# Reading an Interface: A Nanobody Against the Protease Prp

The target is the ribosomal-processing cysteine protease Prp, from bacteria. Its binding site poses a mixed chemical problem. One part is a greasy helix face that rewards close, water-excluding contact. Beside it lie acidic side chains, which attract positive charge and repel negative charge, and a strand whose exposed backbone can form hydrogen bonds. A binder must satisfy all of these surfaces at once.

Everything here, structures and outcomes alike, is computed; nothing has been measured in an assay.

Target sequence: MIRIATNGLTACQITGHAGYAPKGSDIVCAAVTGIWIGLGFSLEAHSDCLIDVKEIDDGYTMTISHPDASSDLLMKAFITSVSVIADSYPKHIKVITS

Starting nanobody sequence: QVKLEESGGGSVQTGGSLRLTCAASGRSISRFVMGWFRQAPGKEREFVSGINKDGSTTGYADSVKGRFTISRDNAKNTVDLQMNSLKPEDTAIYYCAASVFFDVDFAGPPYAYWGQGTQVTVSS

Predicted starting complex, target first:
Amino acid sequence: MIRIATNGLTACQITGHAGYAPKGSDIVCAAVTGIWIGLGFSLEAHSDCLIDVKEIDDGYTMTISHPDASSDLLMKAFITSVSVIADSYPKHIKVITS
Amino acid sequence: QVKLEESGGGSVQTGGSLRLTCAASGRSISRFVMGWFRQAPGKEREFVSGINKDGSTTGYADSVKGRFTISRDNAKNTVDLQMNSLKPEDTAIYYCAASVFFDVDFAGPPYAYWGQGTQVTVSS
Repeated sequence: MIRIATNGLTACQITGHAGYAPKGSDIVCAAVTGIWIGLGFSLEAHSDCLIDVKEIDDGYTMTISHPDASSDLLMKAFITSVSVIADSYPKHIKVITS
Repeated sequence: QVKLEESGGGSVQTGGSLRLTCAASGRSISRFVMGWFRQAPGKEREFVSGINKDGSTTGYADSVKGRFTISRDNAKNTVDLQMNSLKPEDTAIYYCAASVFFDVDFAGPPYAYWGQGTQVTVSS
């Protein structure tokens, strides 16, 4: 199961594996990974926030310092995107907002 | 957007040295993990070296370890690759690249911003 934990605007952690199909053929993992990569580069390209994205044991953590209106919108878009996939694959993805 | 431009390529004999420089504009490179990649004719592009945002962690492909040294100067907005003890198999186009993702395996994460490349030719 992929677990996505966020405070909504300035922090996000993604951990685990979808377990939908074998590695390399897992369309659920690929969809979430693509959205995650897109968030990181969109925050860099389209906001003036500072991001720190680094590997942890079973995934990645991202923190945003100096958030702005663009980074807020991009985080909301990210949460919407992963929530749509989680609704389609509830056995494989969980989104946790605190 | 950050724009990257490589320089310092050229021709050198086996055993020689070259220093490549990647100059960035548009954004500070302090925002990025930086990498050097290379592509020889008929081969896929391969990882050469990487360096994290503050320069405290570096990584090298096994084929260049001990011969190449990556460094960065965030104040000058540059990343350098010092290449010593060059061999004919180091002949390639060398690319500078930037990522927002840090991993100790610098070849693993995606890189989104790429320079146009600089040719390095090592003759016997």

Residue numbers count straight along each chain shown, not by an antibody numbering scheme.

In the starting model, the binder's first loop (CDR1) brings Arg27, Arg31 and Phe32 to the target's Glu44 and the loop after it. Lys53, in CDR2, hydrogen-bonds to the backbone of the target's Ile51. The long third loop (CDR3) does the rest: Val100, Phe101, Pro110, Ala112 and Tyr113 cover the helix around the target's Ile37 and Phe41, while residues 102 and 103 run beside its strand. Each mutant below is built on the best design so far and compared with it.

## 1. Asp103 to Ile, with Tyr111 to Asn

Grafting Asp103 to Ile and Tyr111 to Asn onto the starting design is predicted to loosen its grip on the target. The start therefore remains the best design so far. Asp103, in CDR3, hydrogen-bonds to the target's Tyr60, although it also sits near the like-charged Glu55. Ile103 packs against Tyr60 and Ile37 instead. Asn111 now touches Ile37, where Tyr111 made only slight contact with Phe41. A likely cost is the lost hydrogen bond, which a hydrocarbon side chain cannot replace.

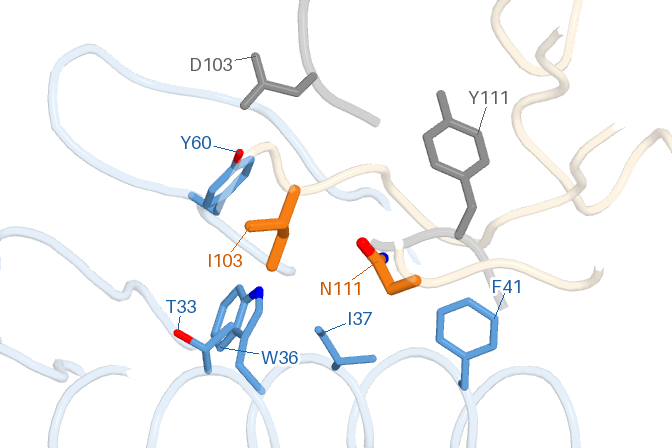
Asp103 to Ile and Tyr111 to Asn near the target's Ile37, Phe41 and Tyr60, with old side chains gray, new ones orange and target residues blue. Only one of the repeated predictions is pictured each time, with dashes for its possible hydrogen bonds; the text follows the consensus of the predictions, so the two can differ.

## 2. Ser28 to Pro, with Val104 to Arg

Binding of the target by the mutant with Ser28 to Pro and Val104 to Arg is predicted to improve. Both swaps are carried forward. The contacts offer little explanation: residue 28, in CDR1, has no steady target contact before or after, and residue 104, in CDR3, only grazes the target's Glu55 in both models. Arginine's positive charge may suit this acidic neighborhood, but the two swaps came together and neither can be credited alone.

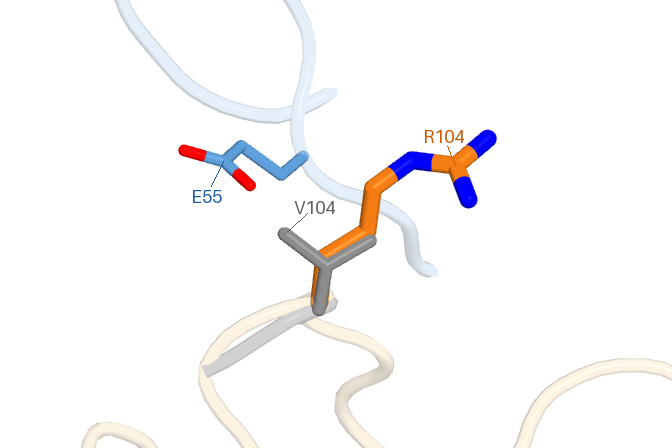
Val104 to Arg beside the target's Glu55.

## 3. Arg27 to Tyr, with Phe32 to His

Carrying Arg27 to Tyr and Phe32 to His, the complex with the target is predicted to be much less stable than the best design so far, which is kept. In CDR1, Arg27 forms salt bridges with the target's Glu44 and Asp48 and hydrogen bonds to the backbone of Glu44 and Ser47; Phe32 packs against Glu44. The mutant's placement is too uncertain for its new contacts to be read. Losing Arg27's positive charge beside two acids is a plausible part of the cost.

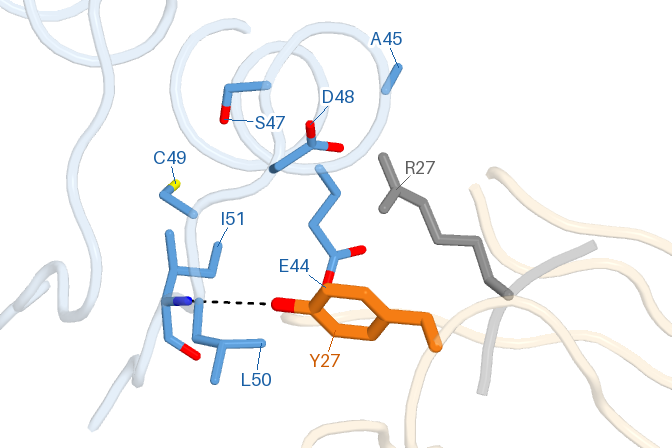
Arg27 to Tyr near the target's Glu44, Ser47 and Asp48.

## 4. Phe32 to Ile, with Ala112 to Ser

Grafting Phe32 to Ile and Ala112 to Ser onto the best design so far is predicted to loosen its grip on the target severely. Neither swap is kept. Phe32 lies against the target's Glu44, and Ala112, in CDR3, against its Phe41. The model settles on no dependable arrangement for the mutant, so the contacts cannot show which swap matters more. Serine's polarity may suit the greasy surface of Phe41 poorly.

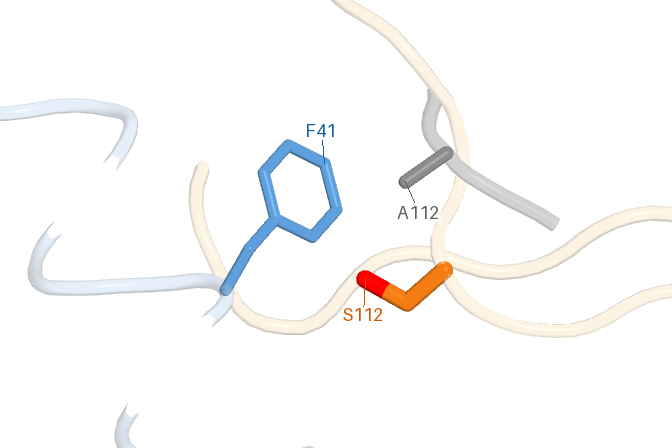
Ala112 to Ser near the target's Phe41.

## 5. Phe32 to Arg, with Ser99 to Asp

Binding of the target by the mutant with Phe32 to Arg and Ser99 to Asp is predicted to deteriorate sharply, and the best design so far stands. Phe32 packs on the target's Glu44; Ser99, in CDR3, makes only marginal contact with Phe41. Once more the predicted placement is unreliable. Arg32 might have been expected to attract Glu44, but a charged Asp99 near Phe41 could be unfavorable. The pairing leaves the cause open.

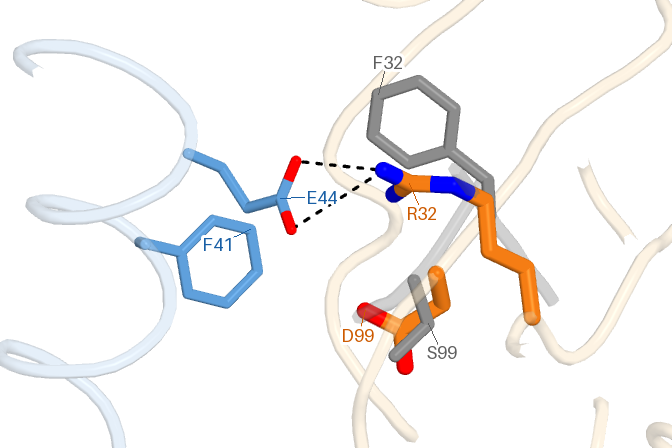
Phe32 to Arg and Ser99 to Asp near the target's Phe41 and Glu44.

## 6. Phe102 to Glu

Carrying Phe102 to Glu, the complex with the target is predicted to be more stable than the best design so far. The swap is carried forward. Residue 102, in CDR3, keeps its backbone-to-backbone hydrogen bonds with the target's Val53 and Glu55, and its side chain still packs on Lys54. Glu102 does sit near the like-charged Asp52, but its attraction to the positive Lys54 may outweigh that. Nearby, Arg104 now packs on Glu55, while Asp103 shifts its packing from Glu55 to Tyr60.

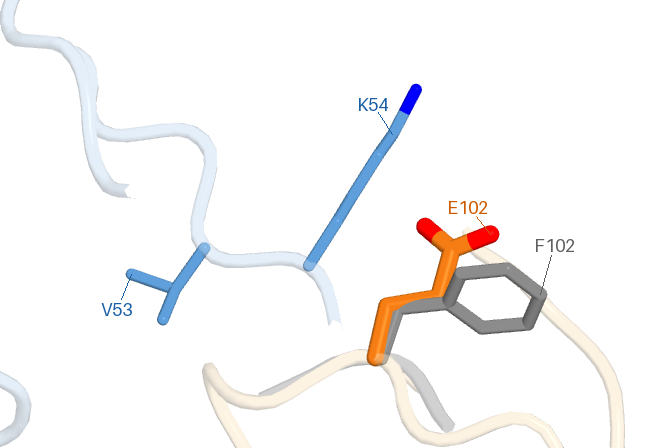
Phe102 to Glu beside the target's Val53 and Lys54.

## 7. Arg27 to Ser, with Val100 to Leu

Grafting Arg27 to Ser and Val100 to Leu onto the best design so far is predicted to loosen its grip on the target greatly, so both are dropped. Ser27 keeps a hydrogen bond to the target's Glu44 but loses the salt bridges with Glu44 and Asp48. Leu100, in CDR3, still covers Gly40, Phe41 and Glu44 but no longer packs on Ile51. Arg31 also loses its bond to the backbone of Cys49. The missing charge at position 27 is a reasonable suspect, though not an isolated one.

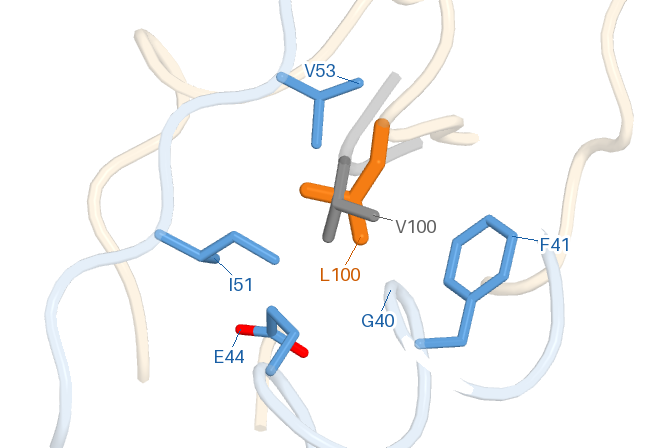
Val100 to Leu near the target's Gly40, Phe41, Glu44 and Ile51.

## 8. Val100 to Tyr, with Pro110 to Ala

Binding of the target by the mutant with Val100 to Tyr and Pro110 to Ala is predicted to deteriorate strongly. The best design so far is unchanged. Val100 nestles among the target's Gly40, Phe41, Glu44 and Ile51, while Pro110 packs on Ile37 and Phe41. No trustworthy placement emerges for the mutant. Tyrosine is much larger than valine and may not fit the same space, but the simultaneous loss of proline prevents a firm assignment.

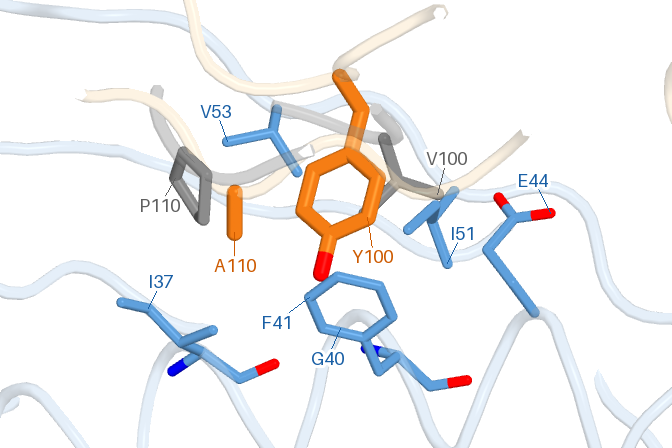
Val100 to Tyr and Pro110 to Ala near the target's Ile37, Gly40 and Phe41.

## 9. Asp105 to Asn

Carrying Asp105 to Asn, the complex with the target is predicted to be about as stable as the best design so far. The swap is not carried forward. Residue 105, in CDR3, makes only fleeting contact with the target's Glu55, whether as Asp or Asn. Removing its negative charge therefore changes little, presumably because the side chain is hardly engaged. Elsewhere, Gln1 of the binder stops packing on the target's Ala45.

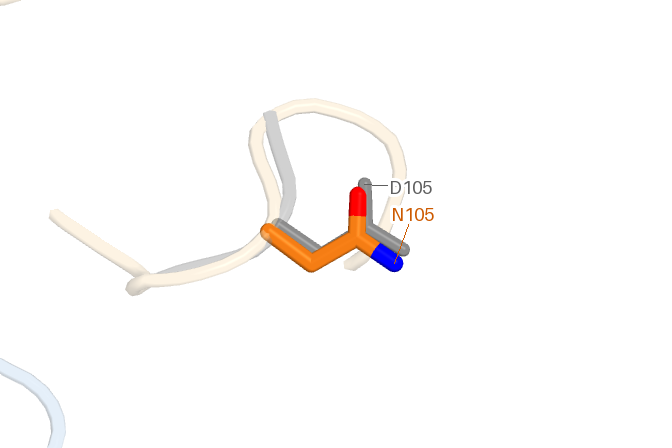
Asp105 to Asn, with no target residue close enough to be drawn.

## 10. Ala98 to Ser, with Gly108 to Asp

Grafting Ala98 to Ser and Gly108 to Asp onto the best design so far is predicted to improve its grip on the target. Both swaps are carried forward. Neither CDR3 position explains the gain directly: residue 98 only brushes the target's Phe41, and residue 108 has no steady target contact. Elsewhere, Arg31 gains a salt bridge with Glu44 and Asp103 again packs on Glu55, while Tyr113 gives up its contacts with Glu44. The cause, and each swap's share in it, remain unresolved.

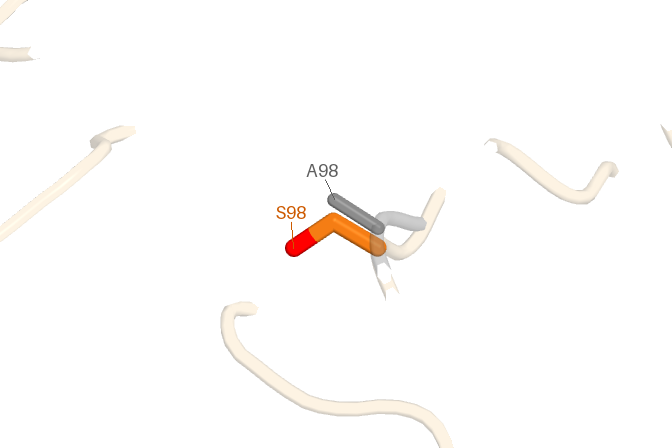
Ala98 to Ser, with no target residue close enough to be drawn.

## 11. Ser98 to Arg, with Asp103 to Lys

Binding of the target by the mutant with Ser98 to Arg and Asp103 to Lys is predicted to deteriorate markedly, so neither is kept. This is instructive because some new contacts look favorable: Arg98 forms a salt bridge with the target's Glu44, and Lys103 still packs on Glu55 and Tyr60. However, Asp103's hydrogen bond to Tyr60 disappears, which may contribute to the cost. Extra salt bridges do not guarantee a better predicted interface.

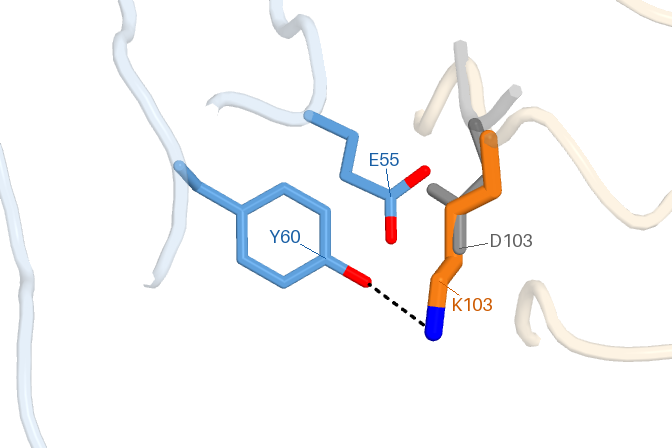
Asp103 to Lys near the target's Glu55 and Tyr60.

## 12. Tyr111 to Val, with Tyr113 to Ser

Carrying Tyr111 to Val and Tyr113 to Ser, the complex with the target is predicted to be far less stable than the best design so far, which carries on unchanged. Tyr113, in CDR3, packs on the target's Phe41; Ser113 makes no steady contact. Residue 111 touches Phe41 only lightly in either form. Asp103 also stops packing on Glu55 and Tyr60. Serine's small, polar side chain probably cannot replace tyrosine's aromatic surface, though the swaps were not separated.

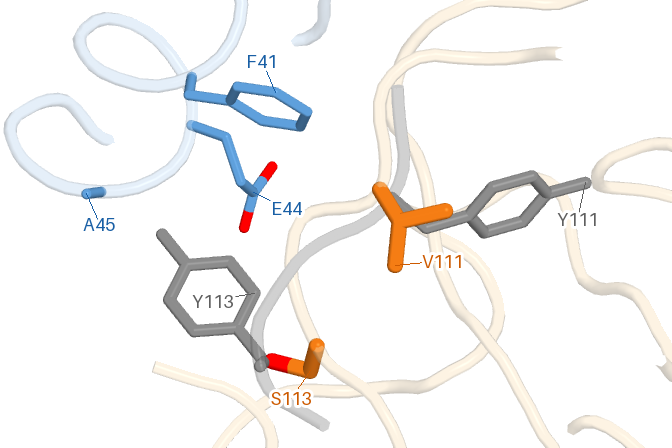
Tyr111 to Val and Tyr113 to Ser near the target's Phe41 and Glu44.

## 13. Glu102 to Met

Grafting Glu102 to Met onto the best design so far is predicted to loosen its grip on the target dramatically. Glu102 stays. Met102 preserves the backbone-to-backbone hydrogen bonds with the target's Val53 and Glu55, and escapes the like charge of Asp52, but no longer packs on Lys54. As a single swap, this isolates position 102. The result fits the inference that a negative side chain suits Lys54 better than an uncharged one.

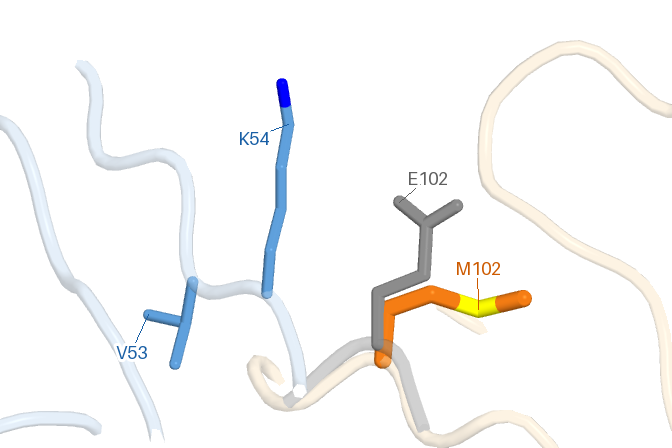
Glu102 to Met beside the target's Val53 and Lys54.

## 14. Arg27 to Gly, with Arg31 to Lys

Binding of the target by the mutant with Arg27 to Gly and Arg31 to Lys is predicted to deteriorate, and both arginines are retained. Gly27 has no steady target contact, so the salt bridges with Glu44 and Asp48 vanish. Lys31 is still positive but only skims Glu44, and the bond to the backbone of Cys49 is gone. Tyr113 regains a hydrogen bond to Glu44, evidently without full compensation. The reduced charge pairing is a likely reason for the decline.

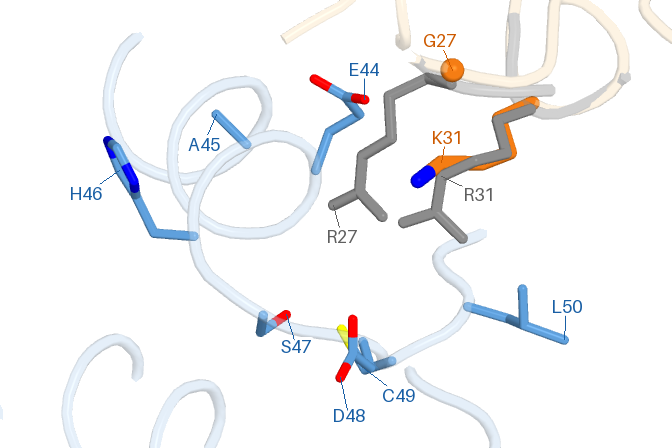
Arg27 to Gly and Arg31 to Lys near the target's Glu44, Asp48 and Cys49.

## 15. Phe101 to His, with Tyr113 to Lys

Carrying Phe101 to His and Tyr113 to Lys, the complex with the target is predicted to be much less stable than the best design so far. Neither swap survives. Phe101, in CDR3, packs on the target's Trp36, Ile37, Gly40, Phe41, Val53 and Tyr60; His101 keeps only Ile37 and Val53. Lys113 loses Tyr113's packing on Phe41. Both replacements are more polar, a poor match for this greasy surface, but their separate costs are unknown.

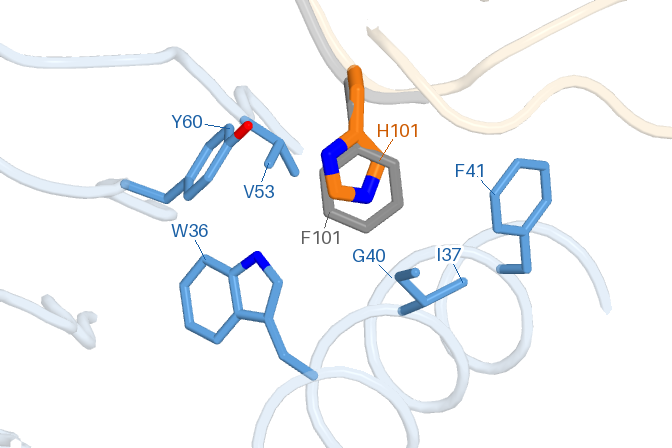
Phe101 to His near the target's Trp36, Ile37, Phe41 and Val53.

## 16. Asp103 to Phe

Grafting Asp103 to Phe onto the best design so far is predicted to loosen its grip on the target, and Asp103 is kept. Phe103 still packs on the target's Tyr60 but loses the hydrogen bond to it and the packing on Glu55. Its neighbors shift too: Phe101 no longer packs on Tyr60, nor Glu102 on Lys54. Aromatic bulk apparently does not make up for the lost polar contact.

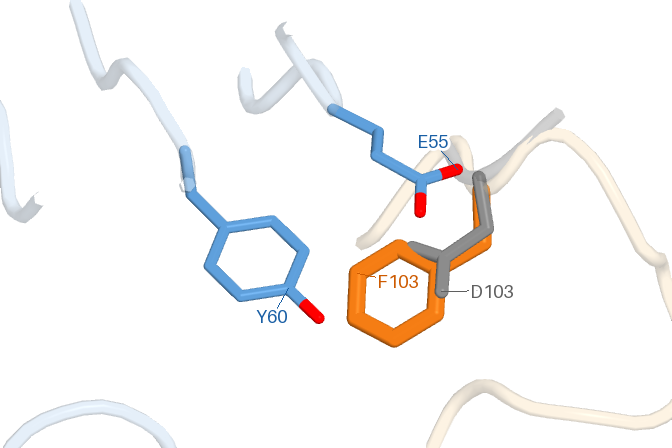
Asp103 to Phe near the target's Glu55 and Tyr60.

## 17. Arg31 to Asp

Binding of the target by the mutant with Arg31 to Asp is predicted to deteriorate severely. The best design so far keeps its arginine. Arg31 forms a salt bridge with the target's Glu44 and hydrogen-bonds to the backbone of Cys49; Asp31 merely grazes Leu50. A new hydrogen bond from Tyr113 to Glu44 does not rescue the mutant. Reversing the charge beside an acidic patch is the likely problem, and here no second swap clouds the comparison.

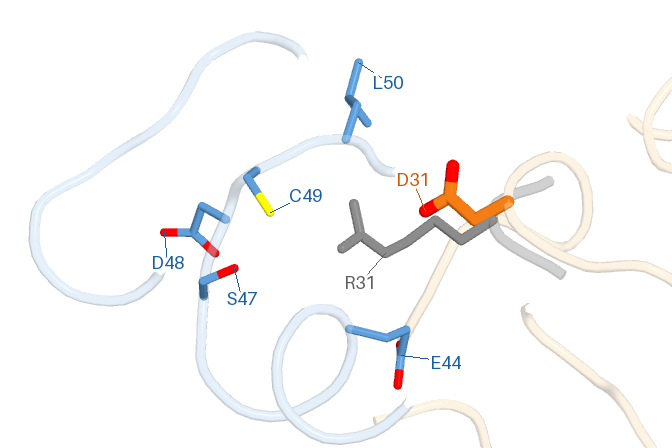
Arg31 to Asp near the target's Glu44, Cys49 and Leu50.

## 18. Phe32 to Arg, with Ser99 to Arg

Carrying Phe32 to Arg and Ser99 to Arg, the complex with the target is predicted to be far less stable than the best design so far, so both swaps are set aside. Phe32 packs on the target's Glu44, and Ser99 lies at the margin of Phe41. The mutant's pose is not dependable enough to interpret. Two added positive charges might seem suited to Glu44, yet losing Phe32's aromatic surface may cost more.

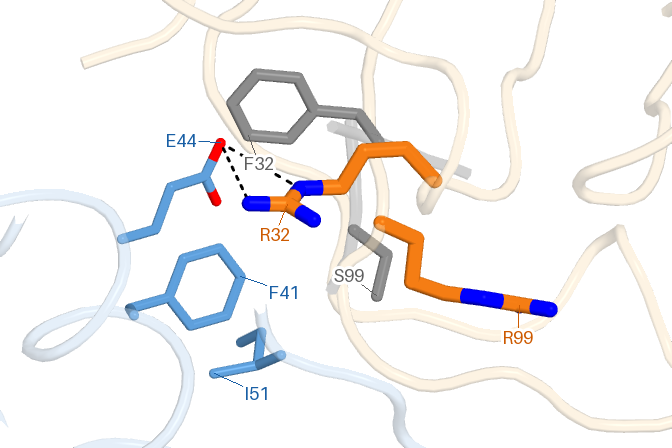
Phe32 to Arg and Ser99 to Arg near the target's Phe41, Glu44 and Ile51.

## 19. Phe101 to Lys

Grafting Phe101 to Lys onto the best design so far is predicted to loosen its grip on the target drastically, and the swap is rejected. Phe101's broad packing across the helix and strand collapses to a slight touch on the target's Val53. Glu102 also loses its backbone hydrogen bonds with Val53 and Glu55, although Arg104 gains a salt bridge with Glu55. A charged lysine is poorly suited to the greasy surroundings that phenylalanine fills.

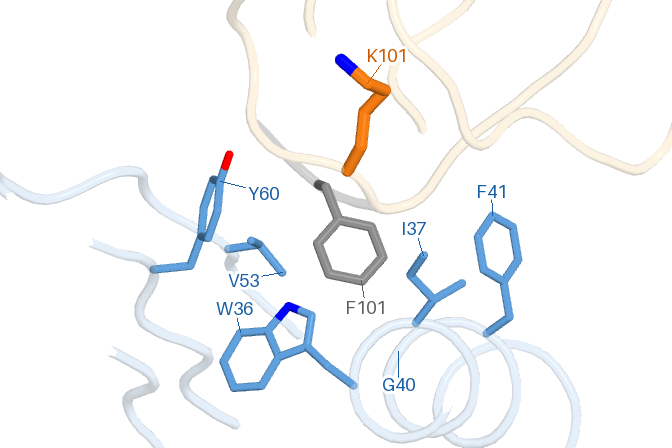
Phe101 to Lys near the target's Trp36, Ile37, Phe41 and Tyr60.

## The final design

The overall best is the mutant from section 10, predicted to bind far better than the start. It carries Ser28 to Pro, Ala98 to Ser, Phe102 to Glu, Val104 to Arg and Gly108 to Asp. In its model, Arg104 packs on the target's Glu55 and forms a salt bridge with Asp57.

Final nanobody sequence: QVKLEESGGGSVQTGGSLRLTCAASGRPISRFVMGWFRQAPGKEREFVSGINKDGSTTGYADSVKGRFTISRDNAKNTVDLQMNSLKPEDTAIYYCASSVFEDRDFADPPYAYWGQGTQVTVSS

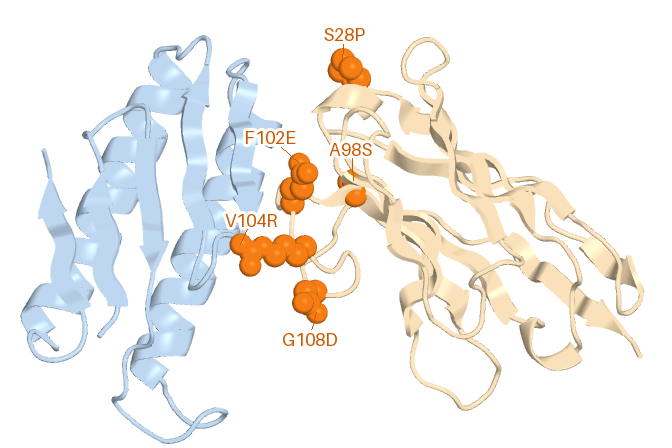
The whole final complex, with the target pale blue, the binder pale orange and the side chains that differ from the start as orange spheres.

## What this target wants from a binder

The predictions favor an aromatic anchor on the helix. Phe101 is the clearest case: lysine alone is very costly there, and histidine fares badly in a pair. Tyr113 appears to support it against the target's Phe41, but was tested only alongside other swaps. Val100 seems to prefer its modest, greasy side chain, with the same caution. Every replacement of Phe32 fails badly, but always with a partner.

Around the target's Glu44 and Asp48, the predictions favor positive charge. Arg31 should not become acidic, and Arg27 is best kept, although its replacements never stood alone.

Along the strand, the favored side chain at 102 is glutamate, beside the target's Lys54; both phenylalanine and methionine are predicted to be worse. At 103, aspartate is preferred: isoleucine, lysine and phenylalanine all lose its hydrogen bond to Tyr60 and all score a setback, the phenylalanine swap on its own. Arg104 looks helpful near Glu55 and Asp57, but arrived with Pro28. Position 105 tolerates Asp or Asn.

The main things to avoid are polar or charged groups in place of the aromatic anchor, negative charge facing Glu44, and the assumption that any added salt bridge will pay for contacts lost elsewhere.